User: The target is a putative nucleic acid-binding protein containing a PIN domain, from Halobacteria.

Target sequence: MTDSTVDFHPLFVDTGPLYARFDSADRHHDRTVSVLSRIREGSLRYRPLYTSRYVLGELTRLLLYNIGHTAASTALSTIRNSDLFVVLSDEQRSFQAACETFARYDDQAISLVDHLSAALAETHDIDHVFSFDCDFDTLGYVRVPDAHS

Starting minibinder: GPFTEEEMREMARLAAEGKDEELLKFLRNVMGYALGRPVSLEEVVRFAKEHPEELVEYIKEWTEI

Modelled complex:
Amino acid sequence: MTDSTVDFHPLFVDTGPLYARFDSADRHHDRTVSVLSRIREGSLRYRPLYTSRYVLGELTRLLLYNIGHTAASTALSTIRNSDLFVVLSDEQRSFQAACETFARYDDQAISLVDHLSAALAETHDIDHVFSFDCDFDTLGYVRVPDAHS
Amino acid sequence: GPFTEEEMREMARLAAEGKDEELLKFLRNVMGYALGRPVSLEEVVRFAKEHPEELVEYIKEWTEI
Repeated sequence: MTDSTVDFHPLFVDTGPLYARFDSADRHHDRTVSVLSRIREGSLRYRPLYTSRYVLGELTRLLLYNIGHTAASTALSTIRNSDLFVVLSDEQRSFQAACETFARYDDQAISLVDHLSAALAETHDIDHVFSFDCDFDTLGYVRVPDAHS
Repeated sequence: GPFTEEEMREMARLAAEGKDEELLKFLRNVMGYALGRPVSLEEVVRFAKEHPEELVEYIKEWTEI
């Protein structure tokens, strides 16, 4: 019996899983496809899936250089047309916060895009992040997938 | 999706000609995703010649998220 009273959680999706979905040779490809399938069917209770314009910029750059322009443009279009994904557009305050934290944490090898992801998650009350980067554990997020998800 | 049926059929026709390396690399990825195994560029060309409508279905699968 499906428990219809179980709330869905919002999920922020990082560049790694998005890249892995669109590059079938990526070491995380099968894991990513499995997680997205479980989300789509509802057995993993995440909706909506959020990402950012900066993640899409990073994704398309990686796909362009590793596969080609057709793959990059098609992946971008696929995400932008998906009912599952919401691409955040209110990034100015979060970008300013990310620049501040990037400058402040000068002893860390955390990218500006990762700082922006954390700032956006904070602004939107998102506690869960789909990422293969352990820095999000350190930043206090529940990282998906975990060992048992 | 991001392509019309006509656009996907045109992609299959162009792949069968074997002259557009970027398109072939994209379709190699599409077929690798659909088949769950590595695919060569030569196999993409042959598959596009012999099974163009199946290739269209694989493009559709790749573009669903």

Expert: All the structures and binding effects discussed here are predicted by computation, not measured in a laboratory.

User: If we swap in W62Y and E64R, does the binder hold onto the target any differently?

Expert: Yes, it is predicted to hold on better. Binder W62 lies against target F22, A71, T74 and A75. Y62 gives up the alanines but adds a hydrogen bond to the F22 backbone, which may explain the gain. Binder positions 62 and 64 both keep their backbone bonds to target R21. Neither replacement can take sole credit, and both enter the running best.

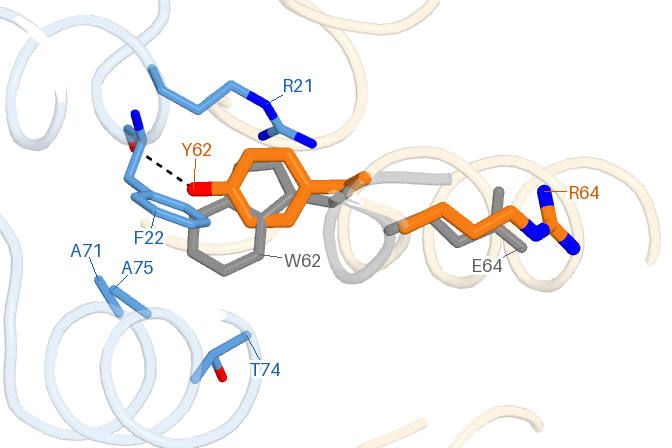
W62Y and E64R near target R21, F22 and T74, with old side chains gray, new ones orange and target residues blue. Throughout, dashed lines are the polar contacts of just the one model drawn; the text counts only contacts that most of the models share.

User: Should F26D with R64E be considered a gain or a loss of binding?

Expert: A predicted loss. Binder F26, in helix 2, rests against target T70, A71 and T74. D26 instead hydrogen-bonds to T70 and the A71 backbone, while binder position 64 keeps its backbone bond. The new bonds may not repay the loss of a nonpolar ring, though R64E could contribute too.

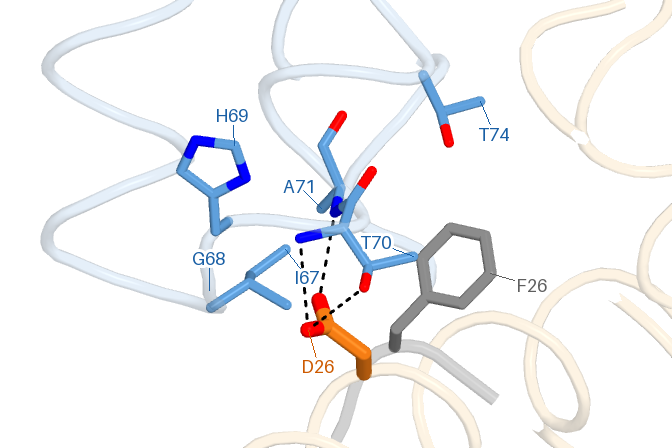
F26D beside target G68, T70, A71 and T74.

User: Is the Y62G variant a weaker or stronger partner for the target?

Expert: Much weaker, the predictions suggest, with no reliable placement on the target. Glycine removes the ring that meets target F22 and T74, along with its hydroxyl. Its flexibility may also loosen the binder's helix 4.

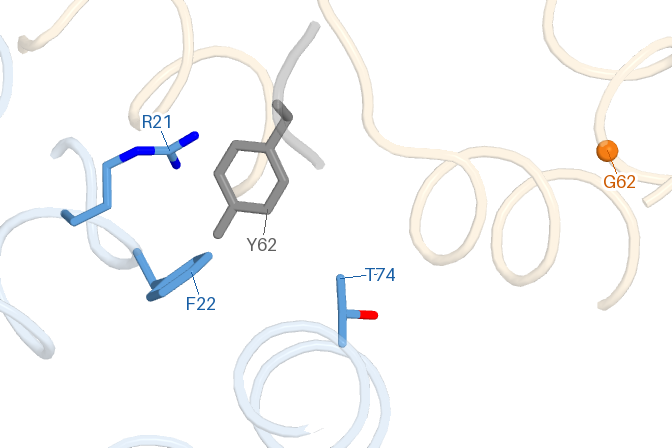
Y62G laid onto the earlier design's pose, with target R21, F22 and T74.

User: What's the verdict on F26Q with N29H?

Expert: Unfavorable, with weaker predicted binding. In the running best, binder F26 covers the target's T70 patch and binder N29 hydrogen-bonds to target S24. The variant sits differently, with Q26 at target T5 and V6, and its new histidine at target P10, Y50, H124 and D125. The original pair probably helps position helix 2, but this trial cannot separate their roles.

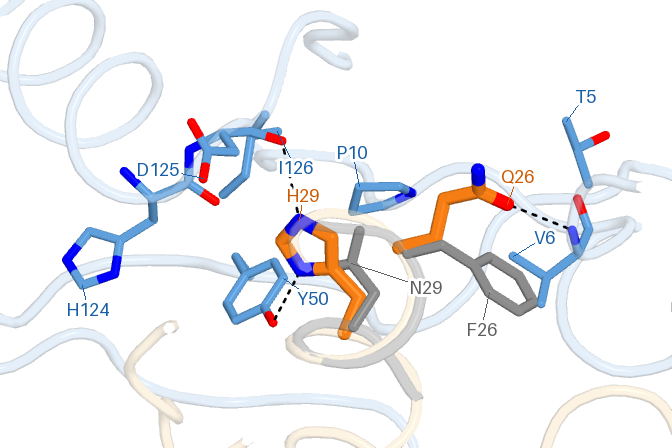
F26Q and N29H near target V6, Y50 and H124, with the old binder laid onto the new pose.

User: Does swapping in F3Y change the binder's hold?

Expert: Yes, the modelled hold improves. F3, in the binder's opening loop, leans on target T74. Tyrosine preserves that contact and adds a hydrogen bond to the same threonine, so it seems to suit a neighbor that is partly nonpolar and partly polar. F3Y joins the running best.

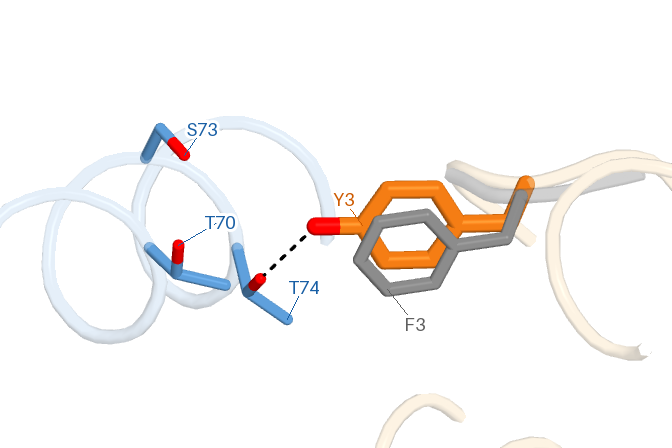
F3Y beside target T70, S73 and T74.

User: Does E22L with T63Y count as gaining or losing binding?

Expert: It is predicted to lose a great deal, and no dependable bound arrangement emerges. Binder E22, in helix 2, touches target G68 and H69 and hydrogen-bonds to the H69 backbone, which a leucine side chain cannot do. Binder T63 only grazes target T74 and T78, where tyrosine might crowd the fit. Either replacement could be responsible.

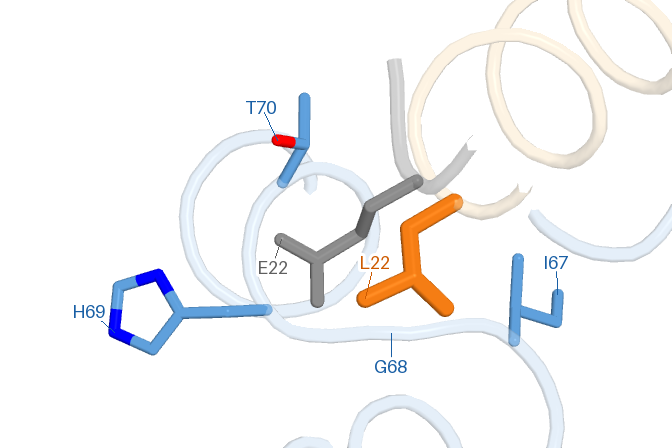
E22L with target I67, G68, H69 and T70.

User: Does Y33W make a weaker or stronger partner?

Expert: Far weaker, as modelled. Binder Y33, in helix 2, nestles against target R21, H29 and V33, whereas tryptophan retains only H29. Binder E22 also loses its packing with target H69, and binder Y62 with target T74. The larger ring may fit poorly enough to disturb other parts of the interface.

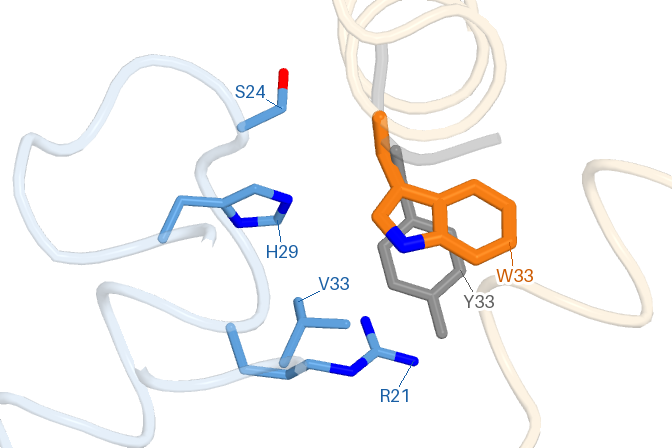
Y33W among target R21, S24, H29 and V33.

User: What's the verdict on E61L?

Expert: Neutral, with predicted binding about the same. Whether glutamate or leucine, this position in the binder's helix 4 hardly reaches target R21, so a nonpolar side chain probably has little to bury against. The running best keeps E61.

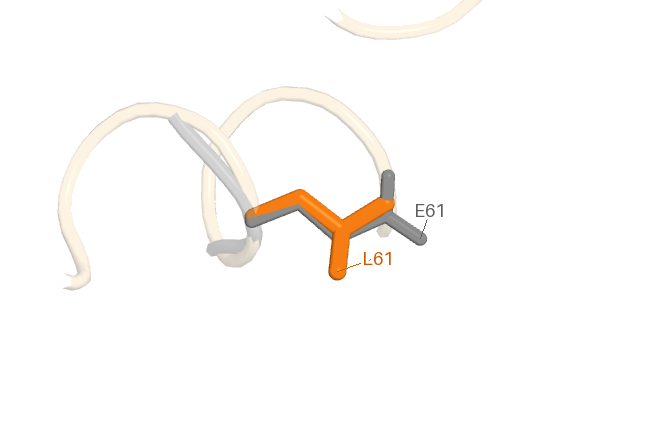
E61L, with no target residue close enough to be drawn.

User: If we swap in E61D, is the hold any different?

Expert: Not really; the computed hold is much as before. Aspartate keeps the negative charge on a shorter side chain, and contact with target R21 remains marginal. Binder position 61 appears to contribute little, and E61D is not carried forward.

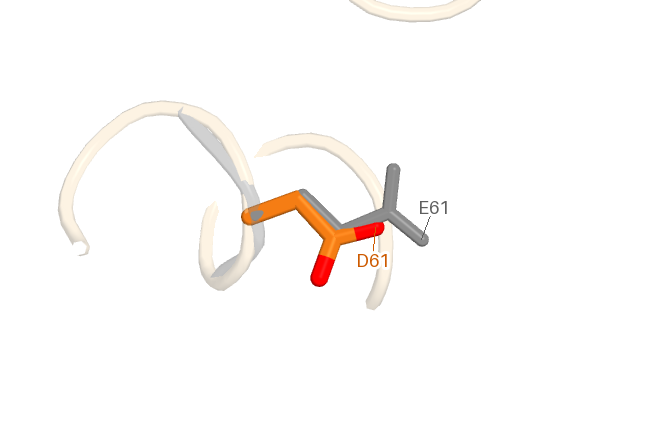
E61D, with no target residue near enough to show.

User: Is I65R a gain or a loss for binding?

Expert: A large predicted loss. I65, at the binder's tail, tucks against target F22, T78 and F85, and its backbone bonds to target S82. With arginine the binder sits differently, leaving R65 near the like charge of target R45. A charged side chain seems ill suited to the largely nonpolar patch that isoleucine occupies.

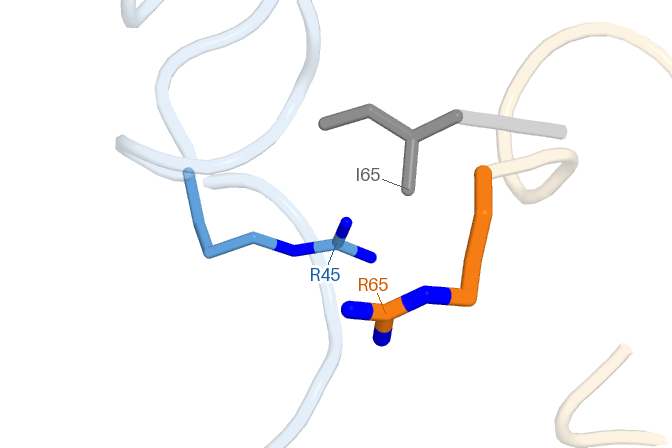
I65R near target R45, with the old binder laid onto the new pose.

User: Is the E22D variant a weaker or stronger partner?

Expert: Stronger, according to the predictions. Like E22, binder D22 touches target H69 and bonds to its backbone, but it also hydrogen-bonds to the backbone and side chain of target T70. The shorter side chain plausibly places its carboxylate better at the start of that target helix, where exposed backbone NH groups welcome a negative charge. Although binder I65 loses its bond to target S82, E22D enters the running best.

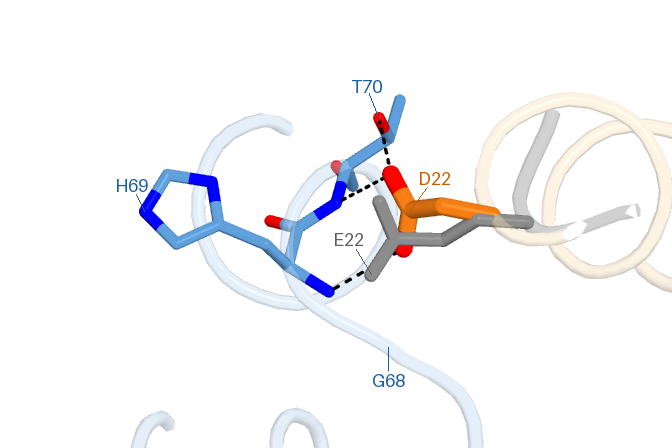
E22D beside target G68, H69 and T70.

User: What's the verdict on I65N?

Expert: Unfavorable: binding is expected to weaken. Asparagine gives up isoleucine's contacts with target F22, T78 and F85, instead touching S82 and bonding through its backbone to target R40. Binder P2 also leaves target S77. The polar contacts apparently cannot make up for the lost nonpolar packing.

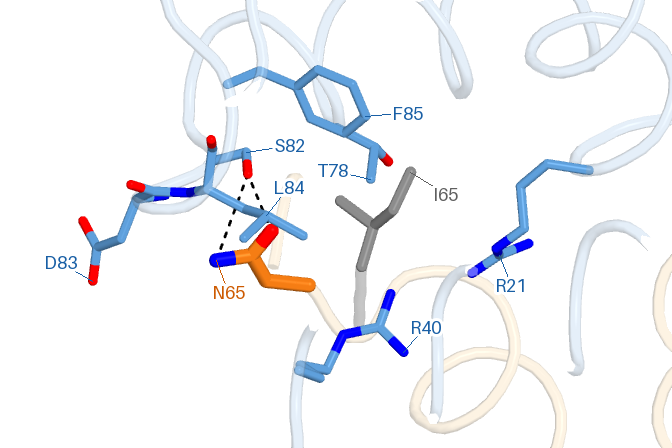
I65N with target R40, T78, S82 and F85.

User: With F26H and I65R swapped in, does the binder hold on any differently?

Expert: Yes, it loses much of its predicted hold. The binder shifts, giving up F26's contacts around target T70 and I65's around target F85. H26 merely brushes target D7, and R65 skims target F8 and E41. I65R is already damaging alone, so this trial says little about histidine itself.

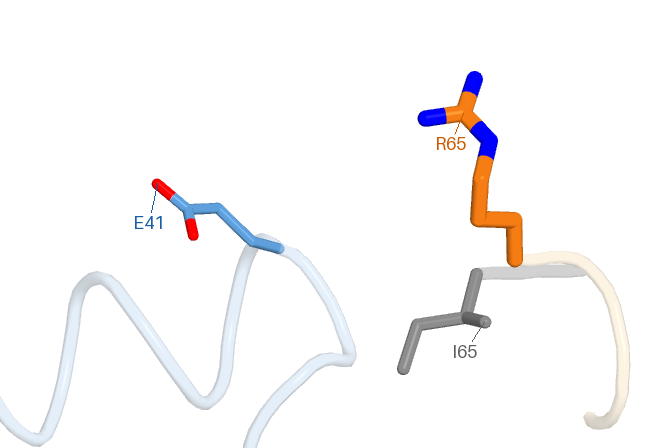
I65R near target E41, with the old binder laid onto the new pose.

User: Should D22F with F26W be counted as a gain or a loss?

Expert: A large loss of computed binding. Phenylalanine at binder position 22 touches target G68 and H69 but lacks aspartate's hydrogen bonds. W26 meets the same target residues as F26, while binder N29 loses its bond to the target's F22 backbone. The missing bonds are a likely cause, though tryptophan's bulk may matter too.

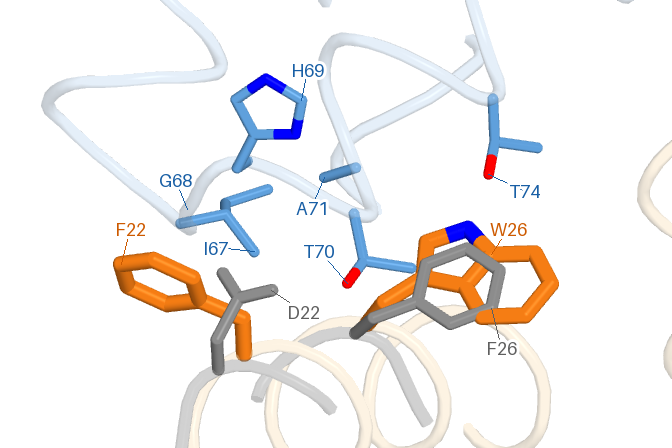
D22F and F26W beside target G68, H69, T70, A71 and T74.

User: Do M11L and F26Y make a weaker or stronger partner?

Expert: Much weaker, it appears from the predictions. Binder M11, in helix 1, has only a glancing contact with target T70, and leucine makes no steady contact. Y26 still meets target T70, A71 and T74, but binder P2, Y3 and D22 lose their packing with target S77, T74 and H69, respectively. The added hydroxyl might displace the binder, or L11 might alter its fold; the contacts don't settle which.

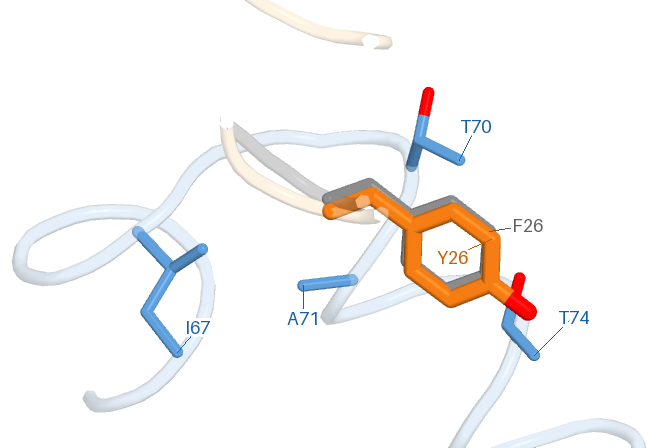
F26Y with target I67, T70, A71 and T74.

User: What's the verdict on I65L?

Expert: Neutral. Predicted binding is essentially unchanged. Leucine preserves isoleucine's contacts with target F22, T78 and F85 and also reaches R21, I79 and S82. Either branched nonpolar side chain seems to serve, and the wider reach brings no clear benefit. The running best keeps I65.

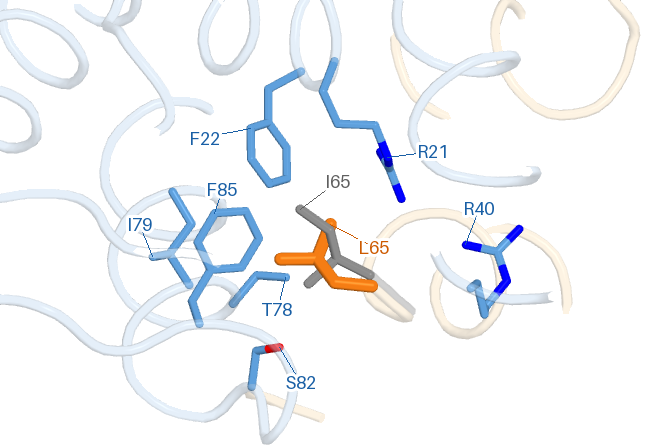
I65L among target F22, T78, I79, S82 and F85.

User: If we swap in I65Y, does the hold change?

Expert: Yes, the modelled hold weakens. Tyrosine keeps target T78 but trades F22 and F85 for R21, L36 and L84. Binder R64 loses its backbone bond to target R21, and binder P2 its contact with target S77. A long, flat side chain with a polar tip probably fits here less well than isoleucine or leucine.

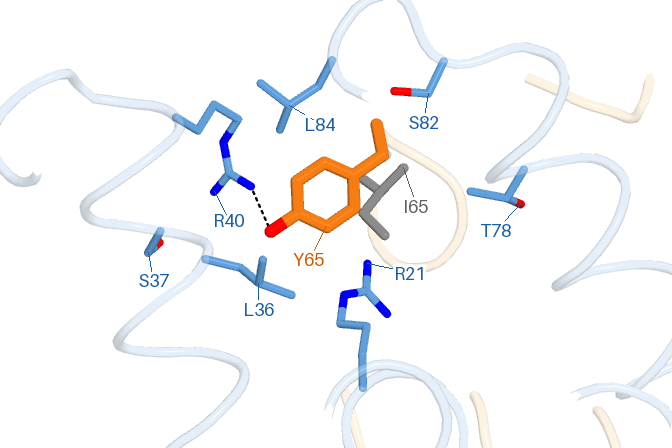
I65Y among target R21, L36, T78 and L84.

User: Does G1M with N29Q gain or lose binding?

Expert: Neither; the predicted effect is about neutral. Binder position 1 scarcely meets target N81 in either form. Q29 keeps hydrogen bonds to target S24 and adds contact with I67, but lacks N29's bond to the target's F22 backbone and the bond from its own backbone to S24. Binder P2 also loses target S77. These changes may roughly cancel, and neither replacement is kept.

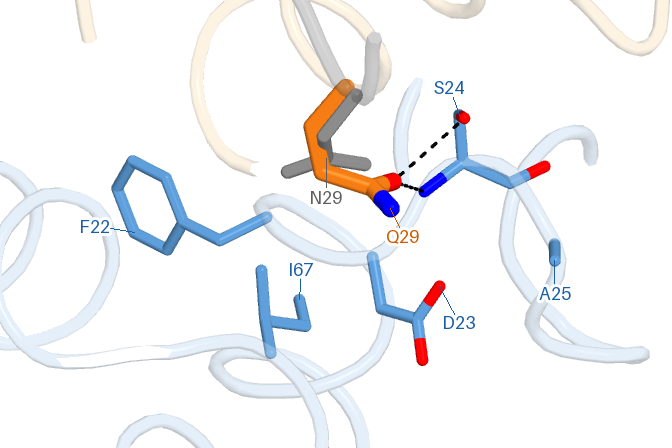
N29Q beside target F22, S24 and I67.

User: Which design comes out best overall?

Expert: The one carrying F3Y, E22D, W62Y and E64R. It is predicted to bind far better than the start, with a confidently modelled interface.

Final sequence: GPYTEEEMREMARLAAEGKDEDLLKFLRNVMGYALGRPVSLEEVVRFAKEHPEELVEYIKEYTRI

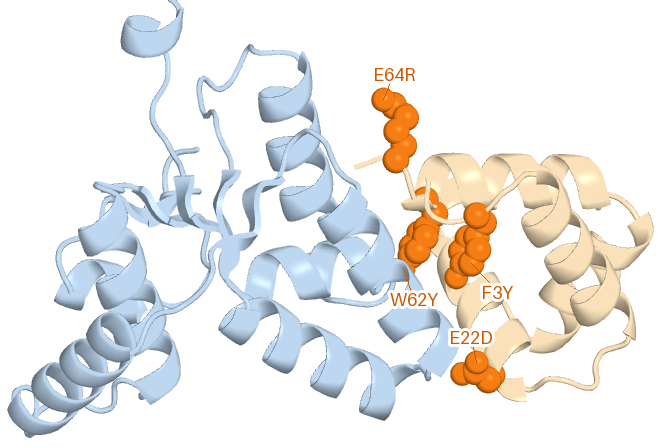
The whole final complex, with the target pale blue, the binder pale orange and the side chains that differ from the start as orange spheres.

User: What does this target want from a binder?

Expert: The predictions favor closely fitted nonpolar side chains alongside well-placed hydrogen bonds. In the binder's helix 2, that means a short acidic D22 for target H69 and T70, a plain aromatic F26 for target T70, A71 and T74, an amide at position 29 for target S24, and Y33 for target R21, H29 and V33. The preferences at 26 and 29 are less certain, since those positions change only in paired replacements.

Elsewhere, they favor binder Y3 bonding to target T74, Y62 against target F22, and isoleucine or leucine at 65 for target F22, T78 and F85. Binder R64 meets the target through its backbone, with no separate evidence for its charge, and position 61 tolerates both replacements tried.

They argue against glycine at binder position 62, tryptophan at 33, and arginine, asparagine or tyrosine at 65. More tentatively, they also disfavor replacing F26 or putting a nonpolar side chain at 22.